Client: The target is a cytochrome c domain-containing protein from an unclassified Nitrospirota bacterium: MSCSCVSRATAGSALAAGNKAEGAKVYKQQCAACHGDTGKGDGPSAKTLKPAPTNLTDAKLMSSRSDADLAKIVKDGGAKHGKSPLMPGLGATWSKQQMDDMVAHMRDLCKCQGKK

The starting binder is a nanobody, numbered sequentially rather than by an antibody scheme: QVQLVESGGGSVQAGGSLRLSCAASGNTSGLRVLGWFRQGPGKEREGVASIDLKTGSIYYTDSVKGRFTISQDNAKNTIYLQMNSLKPEDTAMYFCAGLAFEYVPGRGILARIYWGRGTQVTVSS

Predicted complex (target, then binder):
């Protein structure tokens, strides 16, 4: 019988408090052309990209990265992390809440959690 | 739509310099990133350098760091690639590429990739 309050997971709860619906809206506008609407790296622009866009539904790959790792890639852009030079650091100008929302959406795409 | 036109290619001896230009025209209001890719004889196309037009953040591939400089002209939607200390290994067709966010009816604003036709750079020993 679980407790009705979420007591000691406060830090984890704050990290999981990202709004995936808001993240999905930004993802559709800014990421999906390359990564695909469902995150499989199969977006309309993906065929000309080298390296190919990451498959964000790959639970093994995505689980190996912490939420902080994901945020850094989105902040820095793909070029600095071995991805396409055309993947901009969209998160460089985002608030923490906007970044948390995007990470929440990416976790929804992979149906997974990151390493701690 | 966006058109990207490269210029400045040519032949030069090793150790020499060239400056490439890429002019963006058309509906450029959504352009976010411009950059340079290259394809040498018998090789796959590879990224060389890019600049985030909004933040000014710059990327270089390792083989050109310290030798190539990417820059932008804010007023003209143009980027440049200053190529110094050129090596025969830099011989390639150089392509301008761009990422733009554009309205797509029924879908909203989406990212699109544009490519130029390329300009040849040949570095002789």

Where does it sit?

Consultant: All structures and outcomes here are computed, with nothing made or measured. The site centres on the target's Pro85–Leu86–Pro88 loop, which the binder covers with Arg32 and Val33 of CDR1, framework Phe37, Ser50 and Tyr59 of CDR2, and Ala97, Leu99 and Ile113 of CDR3. At the edges, binder Phe101 meets target Gln30 and Leu90, and binder Trp115 meets target Thr48.

Client: Does T55S, in CDR2, bind more or less avidly?

Consultant: About equally, by prediction. Threonine only grazes target Thr93 and serine makes no lasting contact, so there seems little to lose. The starting design remains the incumbent.

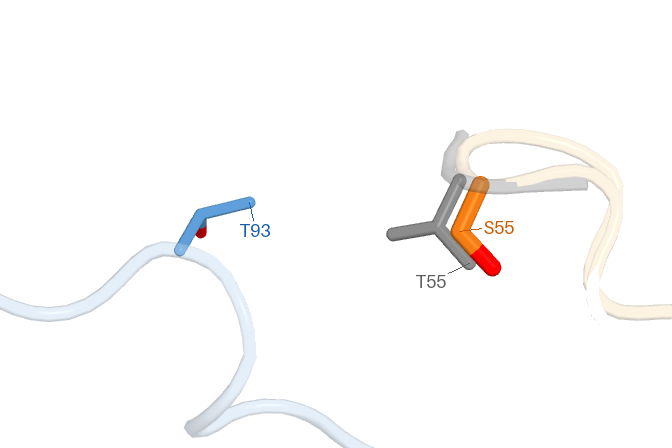
T55S near target Thr93, with the old side chain gray, the new one orange and target residues blue. Dashes in these pictures mark polar contacts in a single prediction; some don't hold up in repeat predictions, and the text doesn't count them.

Client: If we swap in R32K/I58E/L99Y, does the hold change?

Consultant: Yes, the predicted hold weakens. Binder Arg32 and Leu99 both rest on target Pro88, while Ile58 brushes target Lys80. The variant cannot be placed reliably, so the cause stays open.

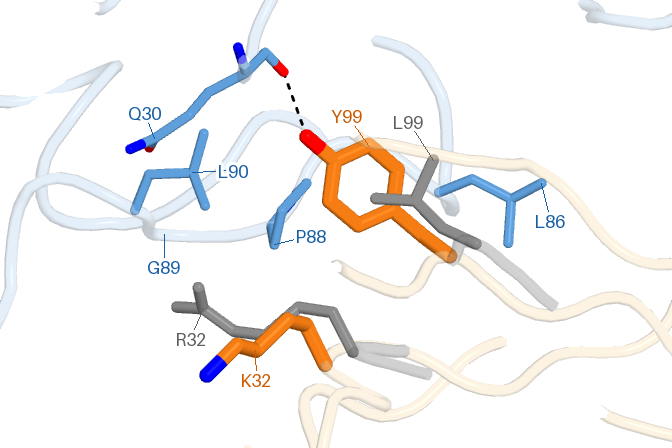
R32K and L99Y around target Leu86, Pro88 and Gly89.

Client: Suppose T55I/Y59W/F101Y were present. Would the binder be poorer?

Consultant: No, it is predicted to be better, and becomes the incumbent. Ile55 reaches target Ala92. Trp59 keeps tyrosine's packing on target Ala79 and Pro85 and hydrogen-bonds to the Ala79 backbone. Tyr101 keeps phenylalanine's packing and bonds to the target's Gln30 backbone. Binder Arg32 and Asp52 also gain bonds to the target's Gly89 backbone. Both new rings carry a hydrogen-bond donor, which plausibly helps, but this trial cannot divide the credit.

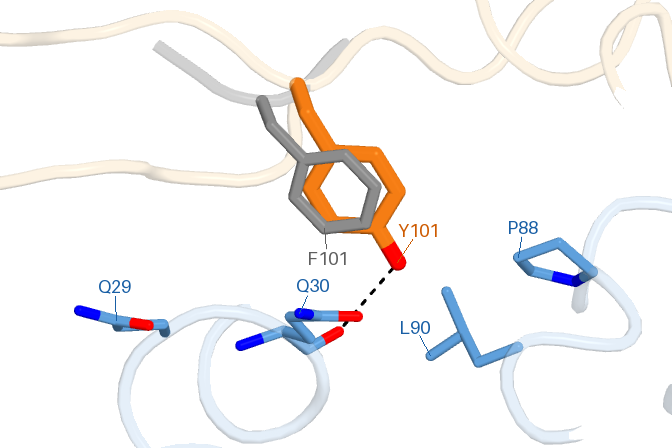
F101Y beside target Gln30 and Leu90.

Client: How avidly does S50N/Y101F bind?

Consultant: Less avidly, as modelled. Asn50 keeps serine's bond to the target's Pro85 backbone but not its packing. Phe101, lacking the hydroxyl, loses its bond and only skims target Gln30. Binder Asp52 also releases target Gly89. Either substitution could be responsible.

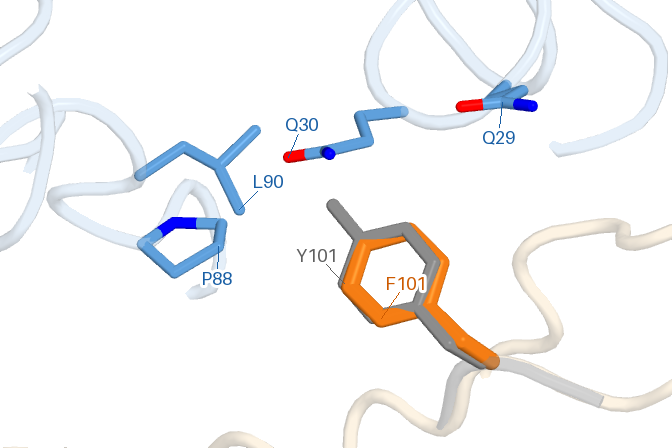
Y101F beside target Gln30 and Leu90.

Client: Does Y101V alone change the hold?

Consultant: Yes, the computed hold is far weaker, with no dependable placement. Valine probably cannot span target Gln30 and Leu90 as the ring does, and it has no hydroxyl to offer.

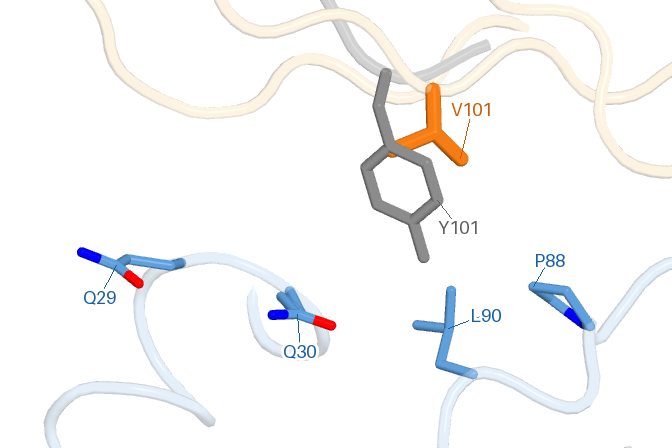
Y101V near target Gln30 and Leu90.

Client: Would S50L/D52I make a poorer binder?

Consultant: Yes, a far poorer one is predicted, and its position is uncertain. These CDR2 side chains bond to the target backbone at Pro85 and Gly89. Hydrocarbon replacements cannot, which may explain the drop.

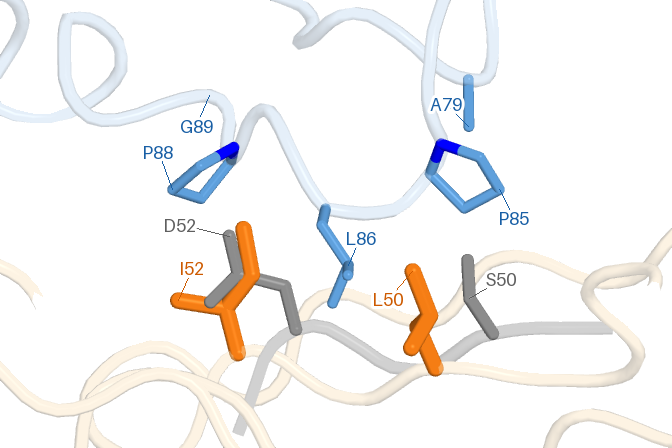
S50L and D52I near target Pro85 and Gly89.

Client: Is D52E/Y101R/R112D more avid or less?

Consultant: Far less, the predictions say. It lengthens the binder's link to target Gly89, replaces the ring at target Gln30, and reverses a charge that skirts target Ser45. Without a trustworthy structure, I cannot separate these effects.

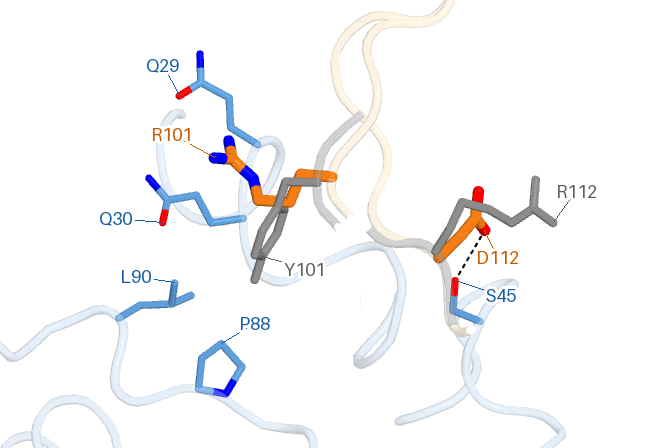
Y101R and R112D with target Gln30, Ser45 and Leu90.

Client: Does L110A, in CDR3, alter the hold?

Consultant: Yes, the predicted hold is far better, making this the incumbent. Leucine has no stable target contact, and alanine just brushes target Gln29 and Ala33. Binder Leu99 loosens on target Pro88, but binder Arg107 gains a salt bridge to target Asp37. Removing bulk may let CDR3 settle closer.

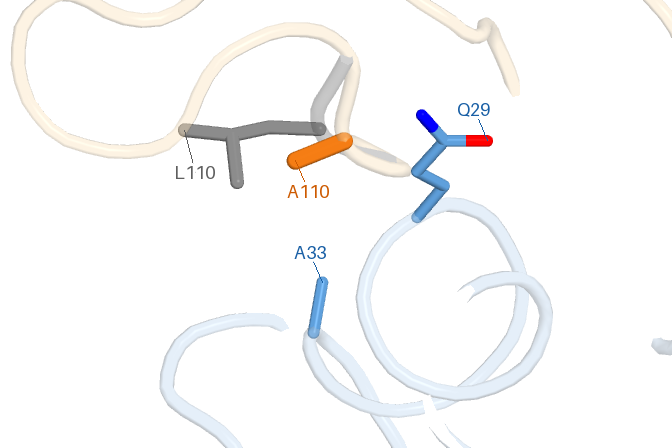
L110A near target Gln29 and Ala33.

Client: Suppose we add D52E/S57G/Y101R. Is the binder poorer?

Consultant: Yes, far poorer by prediction, with no convincing placement. Binder Ser57 only grazes target Lys80, so I suspect the changes to Asp52 and Tyr101, which bond to target Gly89 and Gln30, though neither is isolated.

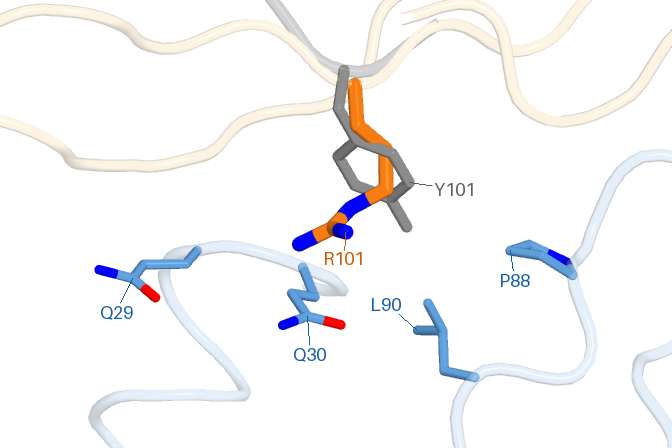
Y101R near target Gln30 and Leu90, with the variant laid onto the earlier design's pose.

Client: Does W59V/L99I bind more or less avidly?

Consultant: Far less avidly, as computed. Val59 still touches target Ala79 and Lys80, but loses the backbone bond and Pro85. Ile99 packs against target Leu86, while binder Ile113 leaves it and binder Ala111 loses its backbone bond to target Ser45. A new salt bridge from binder Glu44 to target Lys50 apparently cannot compensate.

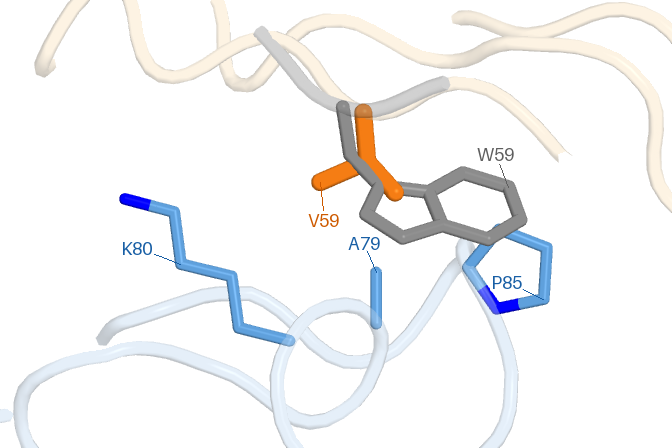
W59V beside target Ala79, Lys80 and Pro85.

Client: And if we swap in only W59Y?

Consultant: The modelled hold weakens, although that salt bridge appears again. Tyrosine covers target Ala79 and Pro85 but gives up Lys80 and the backbone bond. Tryptophan's broader ring and its NH seem to suit this patch better.

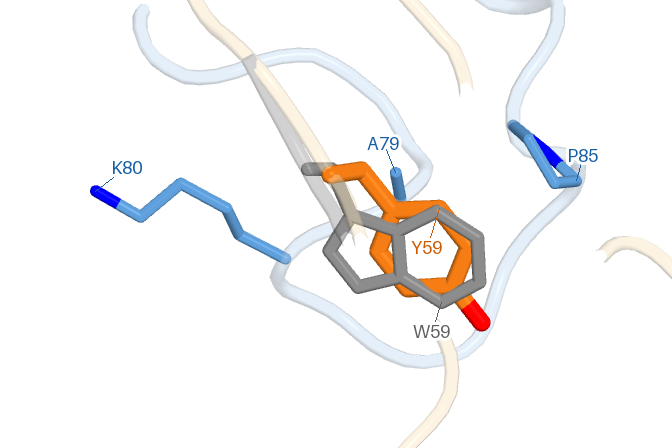
W59Y beside target Ala79, Lys80 and Pro85.

Client: Would S50T/Y101K leave the binder poorer?

Consultant: Yes, far poorer in the predictions. Thr50 preserves serine's contacts with target Pro85, but Lys101 hardly reaches target Gln30 and Leu90. The binder also loses contacts with target Gly89, Lys80 and Ser45. The missing ring is the likelier cause, though unproven.

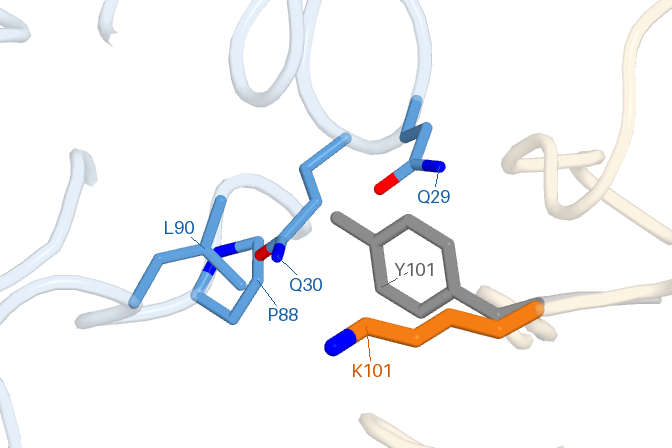
Y101K near target Gln30 and Leu90.

Client: How does V33L/S50Y/R112H compare in avidity?

Consultant: Its predicted binding is far weaker, with no reliable structure. Binder Val33 sits against target Leu86 and Pro88, and Ser50 against Pro85, so larger side chains may crowd that loop. Binder Arg112 only skims target Ser45.

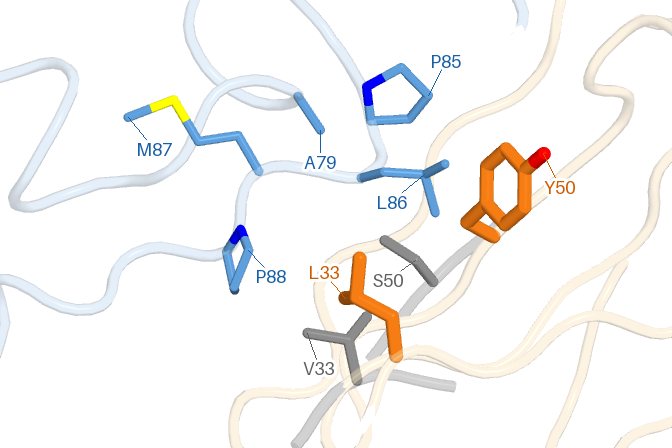
V33L and S50Y around target Pro85, Leu86 and Pro88.

Client: Does S50G/I109Y change the hold?

Consultant: Yes, the computed hold is far weaker. Gly50 loses both the bond and the packing at target Pro85, while Tyr109 brushes target Gln29 just as isoleucine does. Binder Arg107 gains target Pro44, but the missing serine probably matters more.

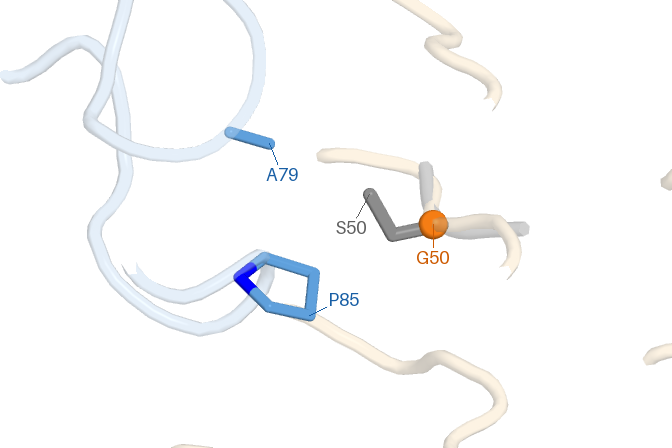
S50G near target Ala79 and Pro85.

Client: Suppose E102D/G106D were present. A poorer binder?

Consultant: No, a better one is predicted, and it becomes the incumbent. Neither CDR3 position steadily touches the target, before or after. Binder Arg107 adds packing on target Pro44, perhaps through a change in loop shape, but the contacts do not explain much.

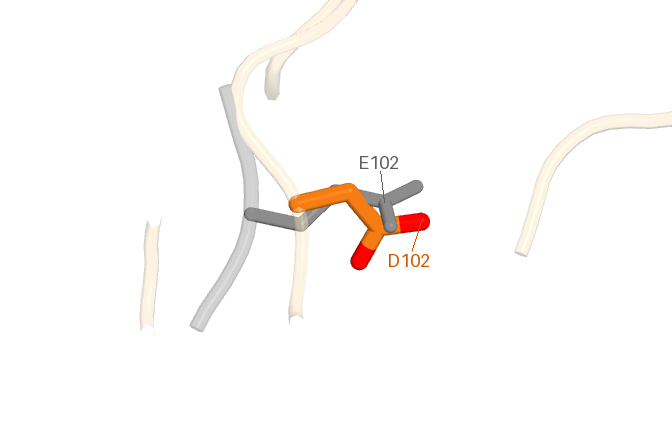
E102D, with no target residue close enough to draw.

Client: Is R107S more or less avid?

Consultant: Far less, as modelled. Arginine lies along target Ala33 and Pro44 and pairs with Asp37. Serine keeps none of this, presumably lacking both reach and charge. A new bond from binder Ser57 to target Lys80 does not make up the difference.

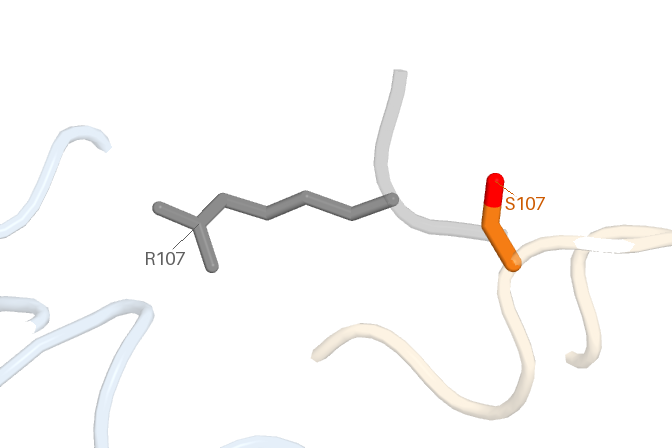
R107S, with the old binder laid onto the new pose and no target residue close enough to draw.

Client: If we swap in I55S, does the hold differ?

Consultant: Yes, it is predicted to weaken. Serine loses target Ala92, both binder bonds to target Gly89 disappear, and binder Trp59 leaves target Lys80. Isoleucine may steady this whole edge, which would also explain why trading threonine for serine earlier makes little difference.

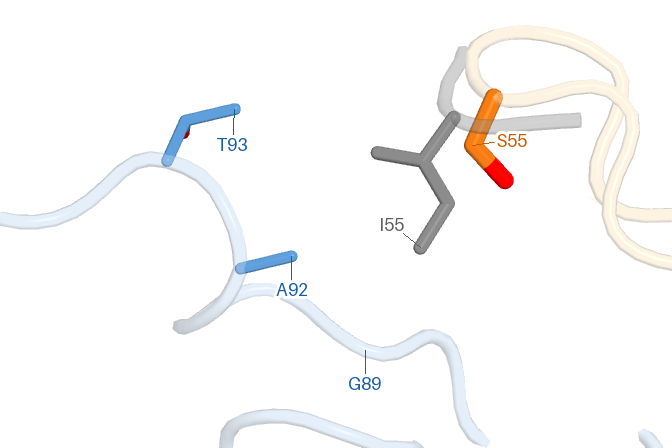
I55S near target Gly89, Ala92 and Thr93.

Client: Would A111F make the binder poorer?

Consultant: Yes, by prediction. Phe111 keeps the backbone bond to target Ser45 and adds packing on target Gln30 and Leu90, while binder Arg107 gains target Ala32. But binder Tyr101 loses both its bond and its packing at Gln30, so the two rings seem to compete.

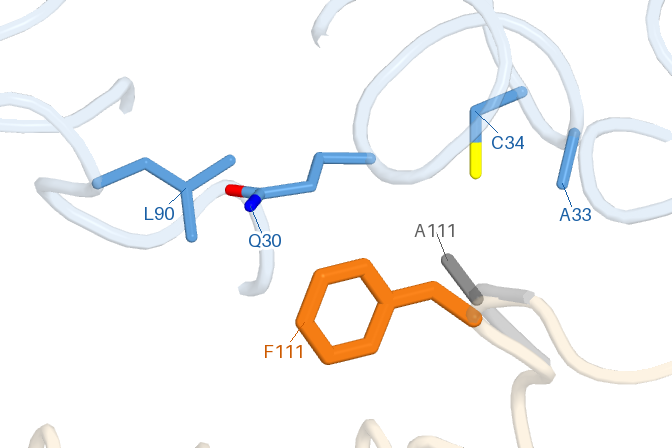
A111F beside target Gln30 and Leu90.

Client: Which design is best overall?

Consultant: The one carrying T55I/Y59W/F101Y/E102D/G106D/L110A, predicted to bind far better than the start: QVQLVESGGGSVQAGGSLRLSCAASGNTSGLRVLGWFRQGPGKEREGVASIDLKIGSIWYTDSVKGRFTISQDNAKNTIYLQMNSLKPEDTAMYFCAGLAYDYVPDRGIAARIYWGRGTQVTVSS

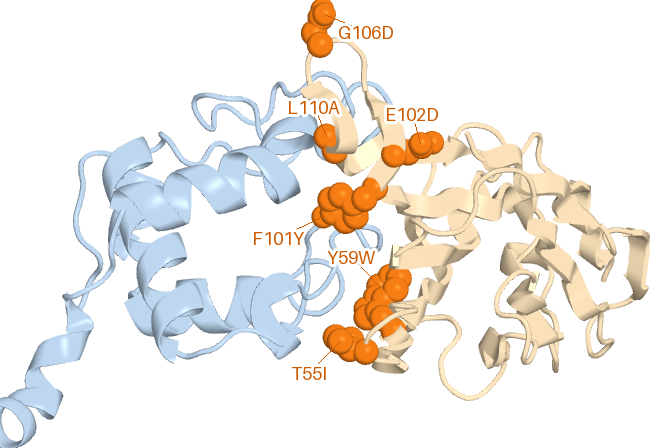
The final complex, with the target pale blue, the binder pale orange and side chains that differ from the start as orange spheres.

Client: What does this target want from a binder?

Consultant: The predictions favor nonpolar cover for its Pro85–Leu86–Pro88 loop, supplied by binder Val33, Phe37, Ala97, Leu99 and Ile113. Around that, they favor hydrogen bonds to the target's backbone: small, polar Ser50 to Pro85, Arg32 and Asp52 to Gly89, Trp59 to Ala79, and Tyr101 to Gln30. They also favor hydrophobic Ile55 against target Ala92, and long, positive Arg107 reaching target Asp37. The paired aspartates at binder positions 102 and 106 help for unclear reasons.

They disfavor bulk at binder positions 110 and 111, and smaller side chains at 55, 59, 101 and 107. Every variant that replaces Ser50 or Asp52 also fares worse, although always alongside other substitutions.